User: The target is Mlc titration factor A from Pseudomonadota.

Target sequence: MRNGEANGRPPLPPGIPTAEWQQVLLASYDAFCAAVDRADDGGEETVFDPYAAENPGEFFAVMSEAFFETPQRLRAEFPDLYANLARFYRQDPATRMWPAGSAAPG

Starting nanobody, numbered sequentially: QVQLVESGGGSVQAGGSLRLSCAASGSTFGIEAVGWFRQAPGKEREGVAALRLFAGTPYYANSVKGRFTVSLDNAKNTVYLQMNSLKPEDTALYYCAARDHFGPGLREAEYWDYWGQGTQVTVSA

Predicted starting complex, target first:
Amino acid sequence: MRNGEANGRPPLPPGIPTAEWQQVLLASYDAFCAAVDRADDGGEETVFDPYAAENPGEFFAVMSEAFFETPQRLRAEFPDLYANLARFYRQDPATRMWPAGSAAPG
Amino acid sequence: QVQLVESGGGSVQAGGSLRLSCAASGSTFGIEAVGWFRQAPGKEREGVAALRLFAGTPYYANSVKGRFTVSLDNAKNTVYLQMNSLKPEDTALYYCAARDHFGPGLREAEYWDYWGQGTQVTVSA
């Protein structure tokens, strides 16, 4: 397993074990690359833009954006990555699509 | 730079098995994936099986799924291809390959950087 290098890998977050963070990110990235390959072989199109597979740094950037913008989609596609992001940001937006203590908007 | 040397090729009757080995030497720093390609006469080189080193989930071409297994022995820097239930259409020159970048496209030869010299596999009917 490679450690972070100047090749597009994201910086390591504080407070989460380096090996655990890297393992989850890279396993999720590998799964996404496999999904892109299957779509290129005539399978179903990927849920996220295949450009996110360019490198793990790009993948992390797209999935971090998805964590805040489309969190239920991220959790469905990459549950372990979602769980790590929820630990890091101390938020669980896929279960709180509405403001805390309010009725869901119409 | 990484250098790749294949071995284990040969002739076998249909239904038989062979195990190919690919010894990696030199610098393996920065290698992100290893794998096997093959080229039959008159055909383009095609991806057979591959591993991303960081994740370990193998890719297989549809034509070999369930029959071929790719594996890596990190202690020996050696990539293997176990080929079972061989068919005459598996006859080809088999190449070990490595790449030093991320991205999809494991089946496309143009996205691989380092190549061995090849080992012949011949499967007779």

Reply: The structures and binding effects described here are predicted, not measured.

User: What does E32G/R52E/A55L do to the nanobody?

Reply: It is expected to reduce affinity sharply, so the start remains the parent sequence. No reliable binding mode emerges. In the parent, E32 pairs with target R9, while R52 and A55 in CDR2 meet target D30. Swapping the R52 salt bridge for like charges plausibly hurts, though no substitution is isolated.

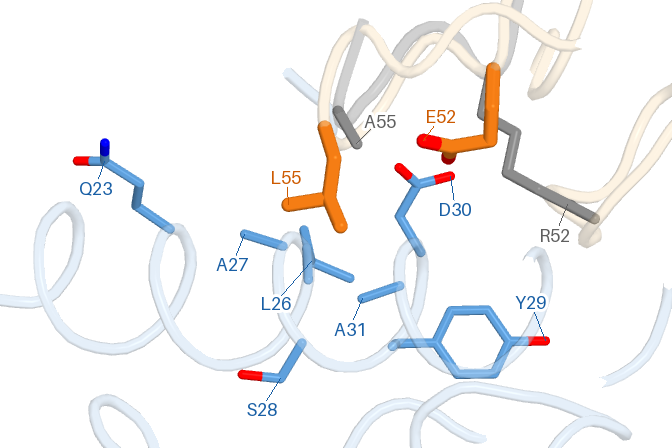
R52E/A55L overlaid on the parent pose near target L26, A27 and D30, with old side chains gray, new ones orange and target residues blue. In every panel, a dashed line is a polar contact in that particular model; the text follows the consensus of the predictions, so the two can differ.

User: How does A55S/R107K fare?

Reply: It outperforms in silico and becomes the parent sequence. S55 adds hydrogen bonds to target D30, where alanine only packed, and K107 in CDR3 preserves the salt bridge to target D41. The pose also shifts, so serine's hydroxyl may be only part of the explanation.

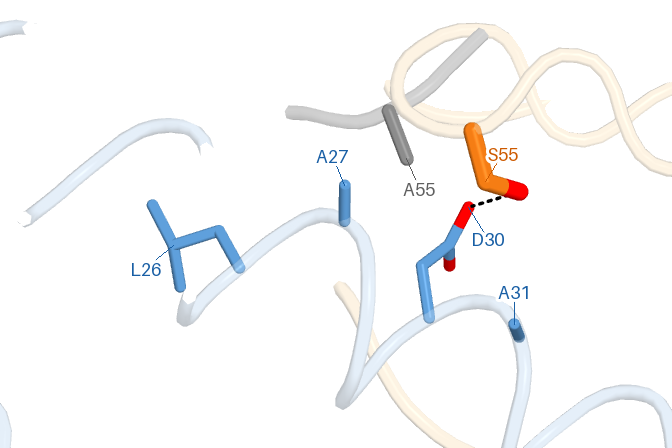
A55S beside target A27 and D30.

User: What about R52V/G105R?

Reply: This is expected to be a much weaker binder, with no dependable pose. Valine cannot replace the R52 salt bridges to target D30 and D37. Arginine may also crowd position 105, where glycine's backbone hydrogen-bonds to target D37.

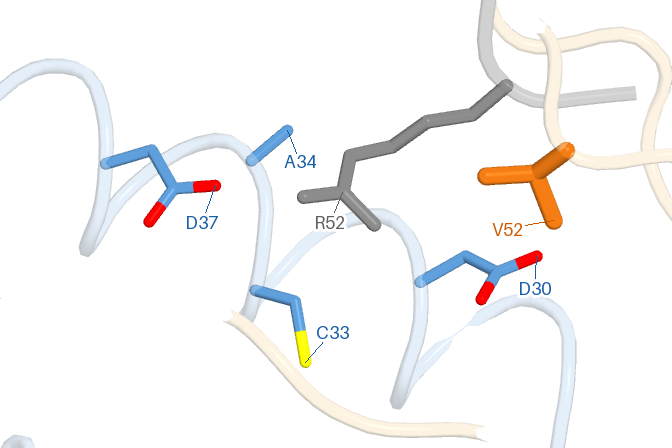
R52V near target D30, C33 and D37.

User: And R52Y/Y111K?

Reply: The pair is expected to enhance affinity and is carried forward. Y52 gives up the salt bridges but lies against target D30, C33, A34 and D37, hydrogen-bonding to D37. A ring with a polar tip seems to suit this partly acidic patch. Position 111 makes no lasting contact either way, though an indirect contribution is possible.

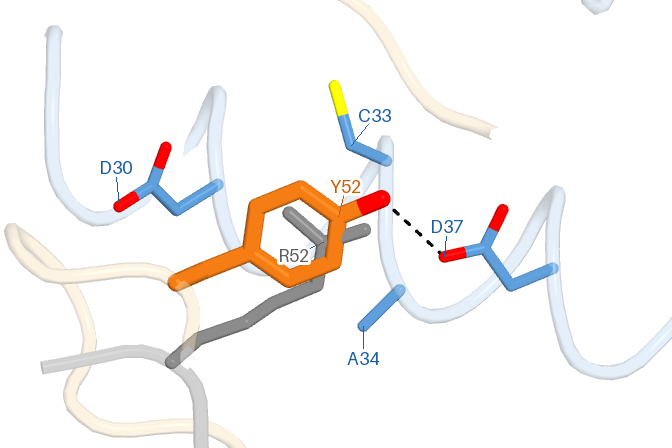
R52Y among target D30, C33, A34 and D37.

User: What happens with Y59F/F102W?

Reply: Predicted affinity is about unchanged, and the parent sequence stays. F59 loses a marginal contact with target D41. In CDR3, W102 covers target L26, Y29 and P56 as phenylalanine does and also reaches N55, so a larger ring appears to fit.

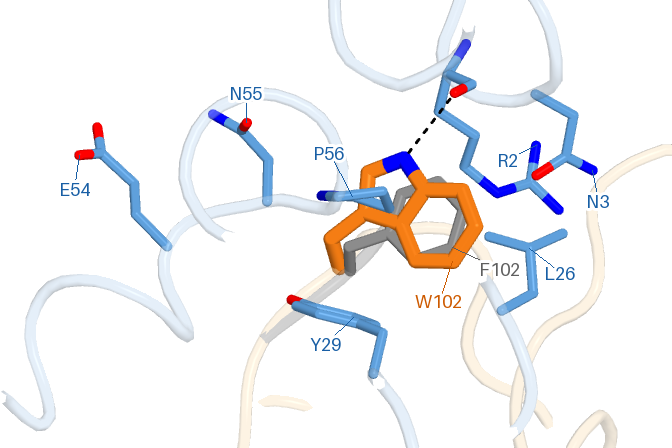
F102W near target L26, Y29, N55 and P56.

User: How about F29L/I31T/F54L?

Reply: That variant underperforms in silico. CDR1 positions 29 and 31 have no stable target contact before or after. L54 still meets target L26 and D30 and adds A27, but loses the backbone hydrogen bond to Q23. Phenylalanine may seat CDR2 better.

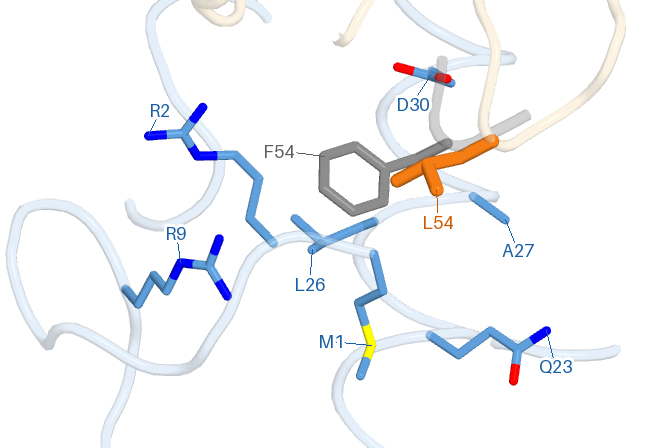
F54L beside target Q23, L26, A27 and D30.

User: What does G30A/I31E/S55M do?

Reply: A large drop in affinity is expected, and the complex cannot be placed reliably. The nanobody's G30 and I31 have no persistent contacts to lose, whereas S55 sits against target A27 and D30. Methionine may be too long there, or the added glutamate unwelcome near an acidic surface.

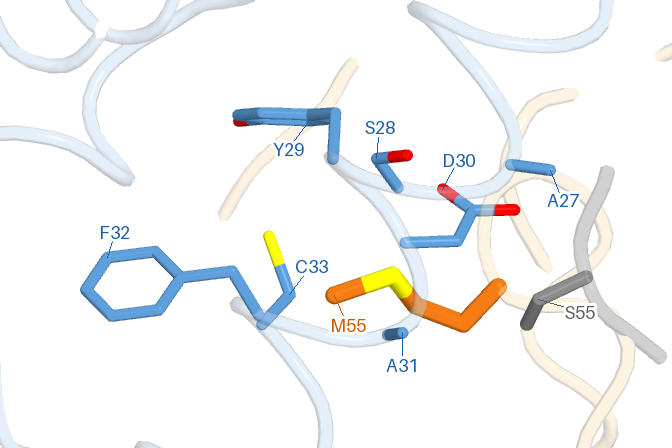
S55M overlaid on the parent pose near target A27, D30 and A31.

User: And S55T/F102Y/P104A?

Reply: It underperforms badly in silico, with no credible pose. Threonine adds a branch beside target D30, tyrosine adds a hydroxyl near target L26, Y29 and P56, and alanine removes the proline ring resting on target C33, V36 and A53. Any of these could disturb a close fit.

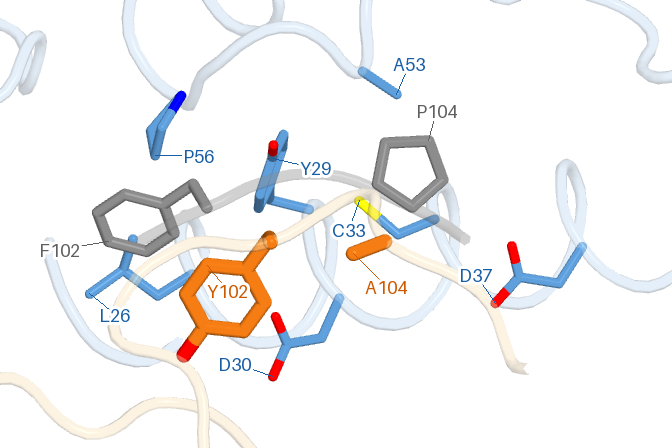
F102Y/P104A overlaid on the parent pose near target Y29, C33, A53 and P56.

User: What comes of L53Y/Y59N/L106Y?

Reply: It performs about equally in silico and is not kept. Previously marginal positions now form hydrogen bonds: Y53 through backbone to target D30, N59 to target A34 and D37, and Y106 to target D41. The cost of stripping water from these polar groups may offset the gain.

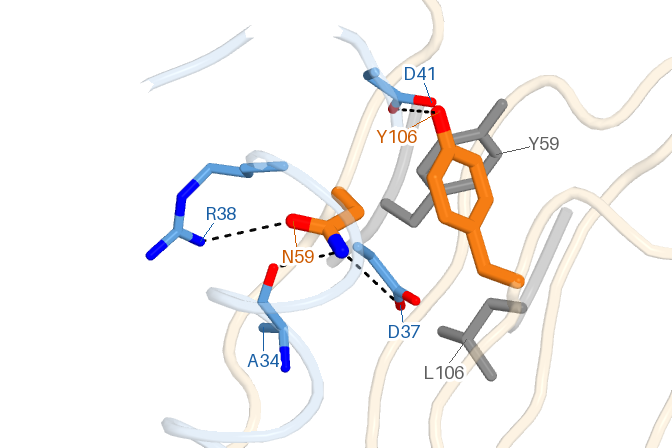
Y59N/L106Y near target A34, D37 and D41.

User: How does G30M/I31L compare?

Reply: Little change in affinity is expected, so the parent sequence stands. M30, like the glycine before it, makes no lasting contact, and L31 only grazes target M1. This part of CDR1 seems peripheral.

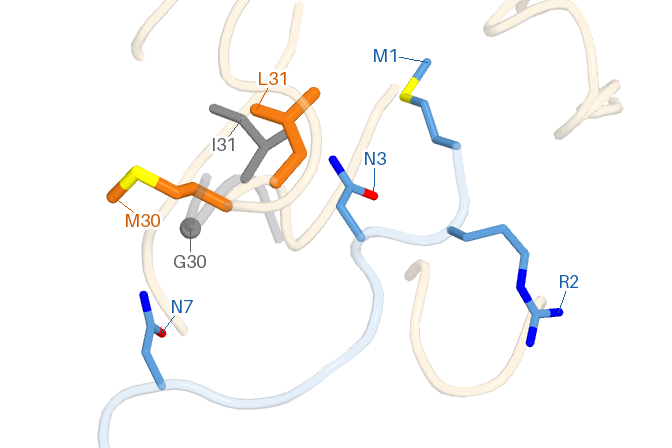
G30M/I31L near target M1, R2 and N3.

User: What about F29L/Y52W?

Reply: This pair is expected to reduce affinity greatly, leaving the pose uncertain. F29L was compatible with a defined pose earlier, so suspicion falls on W52. Tryptophan is bulkier against target C33 and A34 and lacks tyrosine's hydroxyl for target D37.

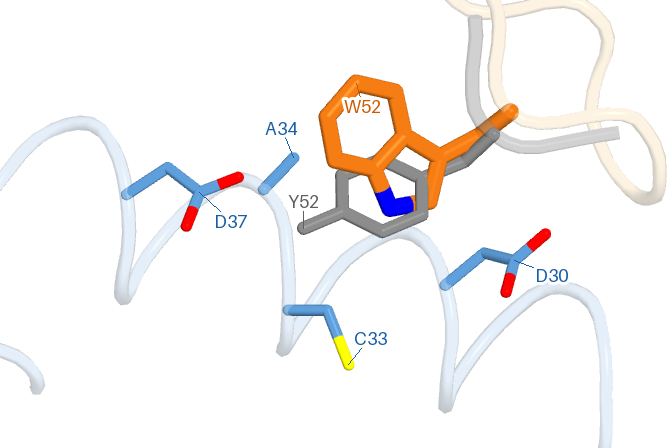
Y52W overlaid on the parent pose near target C33, A34 and D37.

User: What is the result of S55Y/Y59H/L106H?

Reply: A far weaker binder is expected. Y55 retains serine's contacts with target A27 and D30, and both histidines hydrogen-bond to target D41, improving on glancing contacts. Elsewhere, T57 leaves target A34 and F102 leaves target L26, but the contacts do not clearly explain so large a drop.

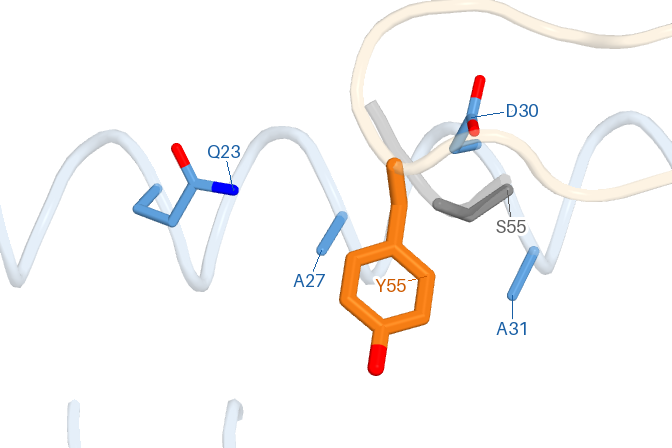
S55Y beside target A27, D30 and A31.

User: And I31E/L53K/P104L?

Reply: In silico it underperforms by a wide margin, without a trustworthy pose. I31 and L53 contribute little direct contact, but P104 fits against target C33, V36 and A53. Leucine may spoil that fit or loosen the loop, although the new charges could also matter.

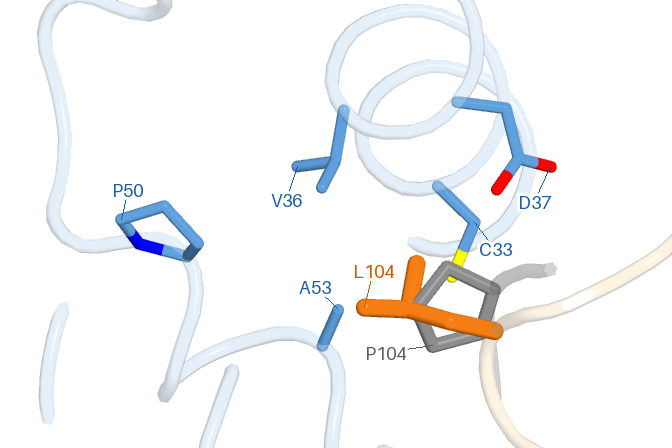
P104L near target C33, V36 and A53.

User: How does Y52W/F54Y do?

Reply: It is expected to be a much weaker binder, and no convincing complex forms. Tryptophan again replaces the tyrosine bonded to target D37, while Y54 adds a hydroxyl to the ring lying on target L26 and D30. Since W52 recurs, F54Y cannot be judged separately.

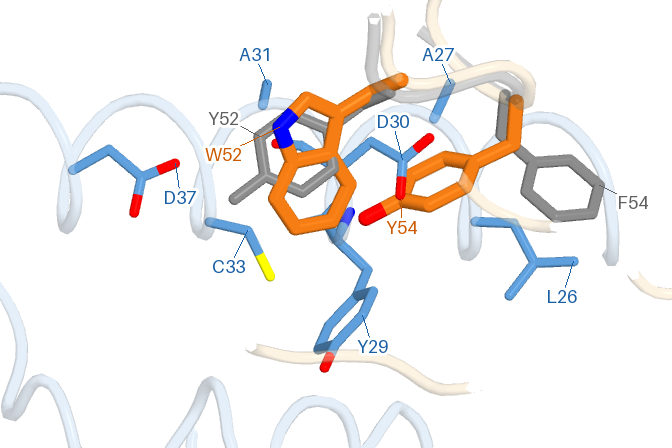
Y52W/F54Y overlaid on the parent pose near target L26, D30, C33 and D37.

User: What about G30A/Y52N/F54E?

Reply: These substitutions are expected to reduce affinity steeply, with no settled pose. The nanobody's G30 is peripheral, but CDR2 loses the rings that cover target L26, D30, C33 and A34. E54 may also repel target D30.

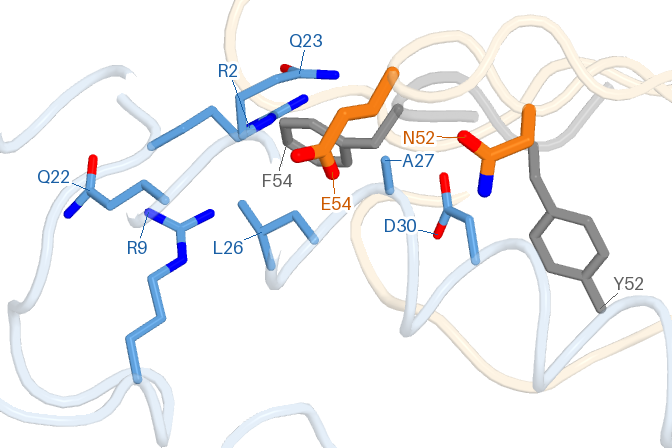
Y52N/F54E overlaid on the parent pose near target Q23, L26 and D30.

User: And F54D/G103L?

Reply: The variant heavily underperforms in silico and has no reliable pose. Aspartate trades packing on target L26 for a negative charge near target D30. Leucine adds bulk where the G103 backbone hydrogen-bonds to target Y29, probably a close approach.

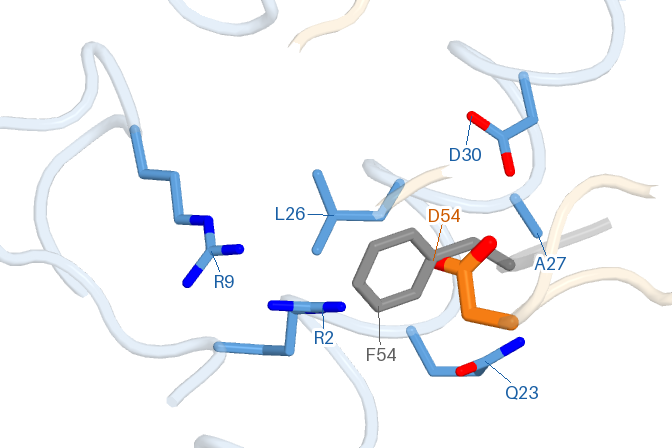
F54D overlaid on the parent pose near target L26 and D30.

User: What does Y52L/G103S do?

Reply: Much weaker binding is expected, again with no clear binding mode. Leucine cannot supply the Y52 hydrogen bond to target D37, and even serine may crowd target Y29 or disfavor glycine's backbone shape. Their effects cannot be separated.

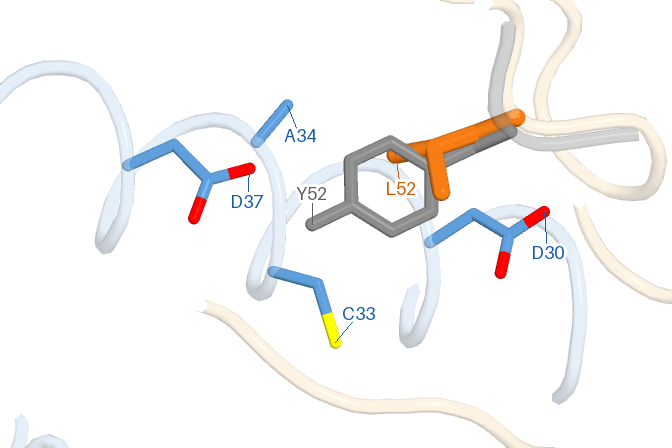
Y52L overlaid on the parent pose near target C33, A34 and D37.

User: How does F29S/E32T/E108Y fare?

Reply: It is expected to enhance affinity and becomes the parent sequence. Y108 hydrogen-bonds to target D40, where glutamate had no stable contact, and K107 gains a salt bridge to D40, although Y52 packs less against target D37. Positions 29 and 32 have no lasting contact before or after. Removing negative charge near an acidic surface may help too.

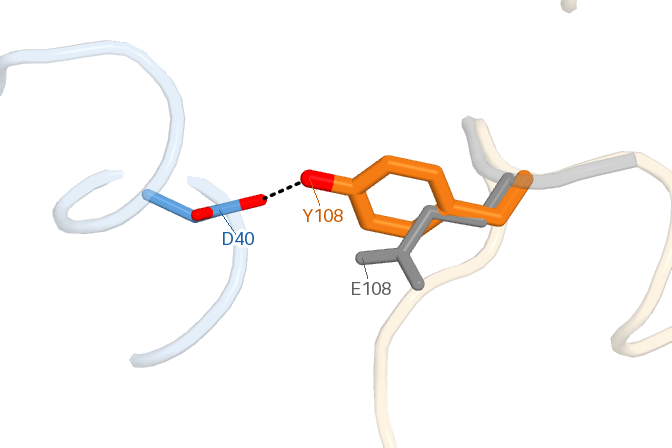
E108Y beside target D40.

User: Which design is best overall?

Reply: The one carrying F29S/E32T/R52Y/A55S/R107K/E108Y/Y111K. It far outperforms the start in silico, with a confidently modelled interface.

Its sequence: QVQLVESGGGSVQAGGSLRLSCAASGSTSGITAVGWFRQAPGKEREGVAALYLFSGTPYYANSVKGRFTVSLDNAKNTVYLQMNSLKPEDTALYYCAARDHFGPGLKYAEKWDYWGQGTQVTVSA

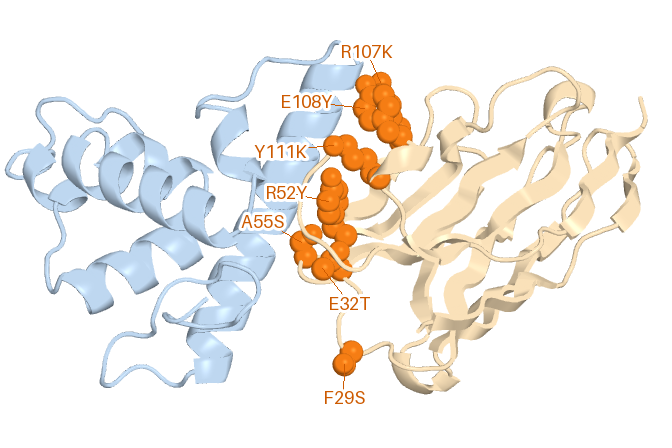
The final complex, with the target pale blue, the nanobody pale orange and side chains differing from the start as orange spheres.

User: What does this target want from a binder?

Reply: The predictions favor CDR2 and CDR3 covering a helical surface of hydrophobic patches and aspartates. In CDR2, they favor Y52 against target C33 and A34 with its hydroxyl bonded to D37, F54 on target L26, a small S55 beside target A27 and D30, and T57 on target A34.

In CDR3, they favor phenylalanine or tryptophan at 102 over target L26, Y29 and P56, and proline at 104 against target C33, V36 and A53. Glycines at 103 and 105 allow backbone hydrogen bonds to target Y29 and D37. A positive K107 and a hydrogen-bonding Y108 suit target D40 and D41.

They disfavor acidic residues at 31, 52 or 54, tryptophan or aliphatic residues at 52, anything larger than serine at 55, and replacing residues 103 to 105. Because substitutions always come in groups, these preferences are inferences, and extra hydrogen bonds alone do not ensure better predicted affinity.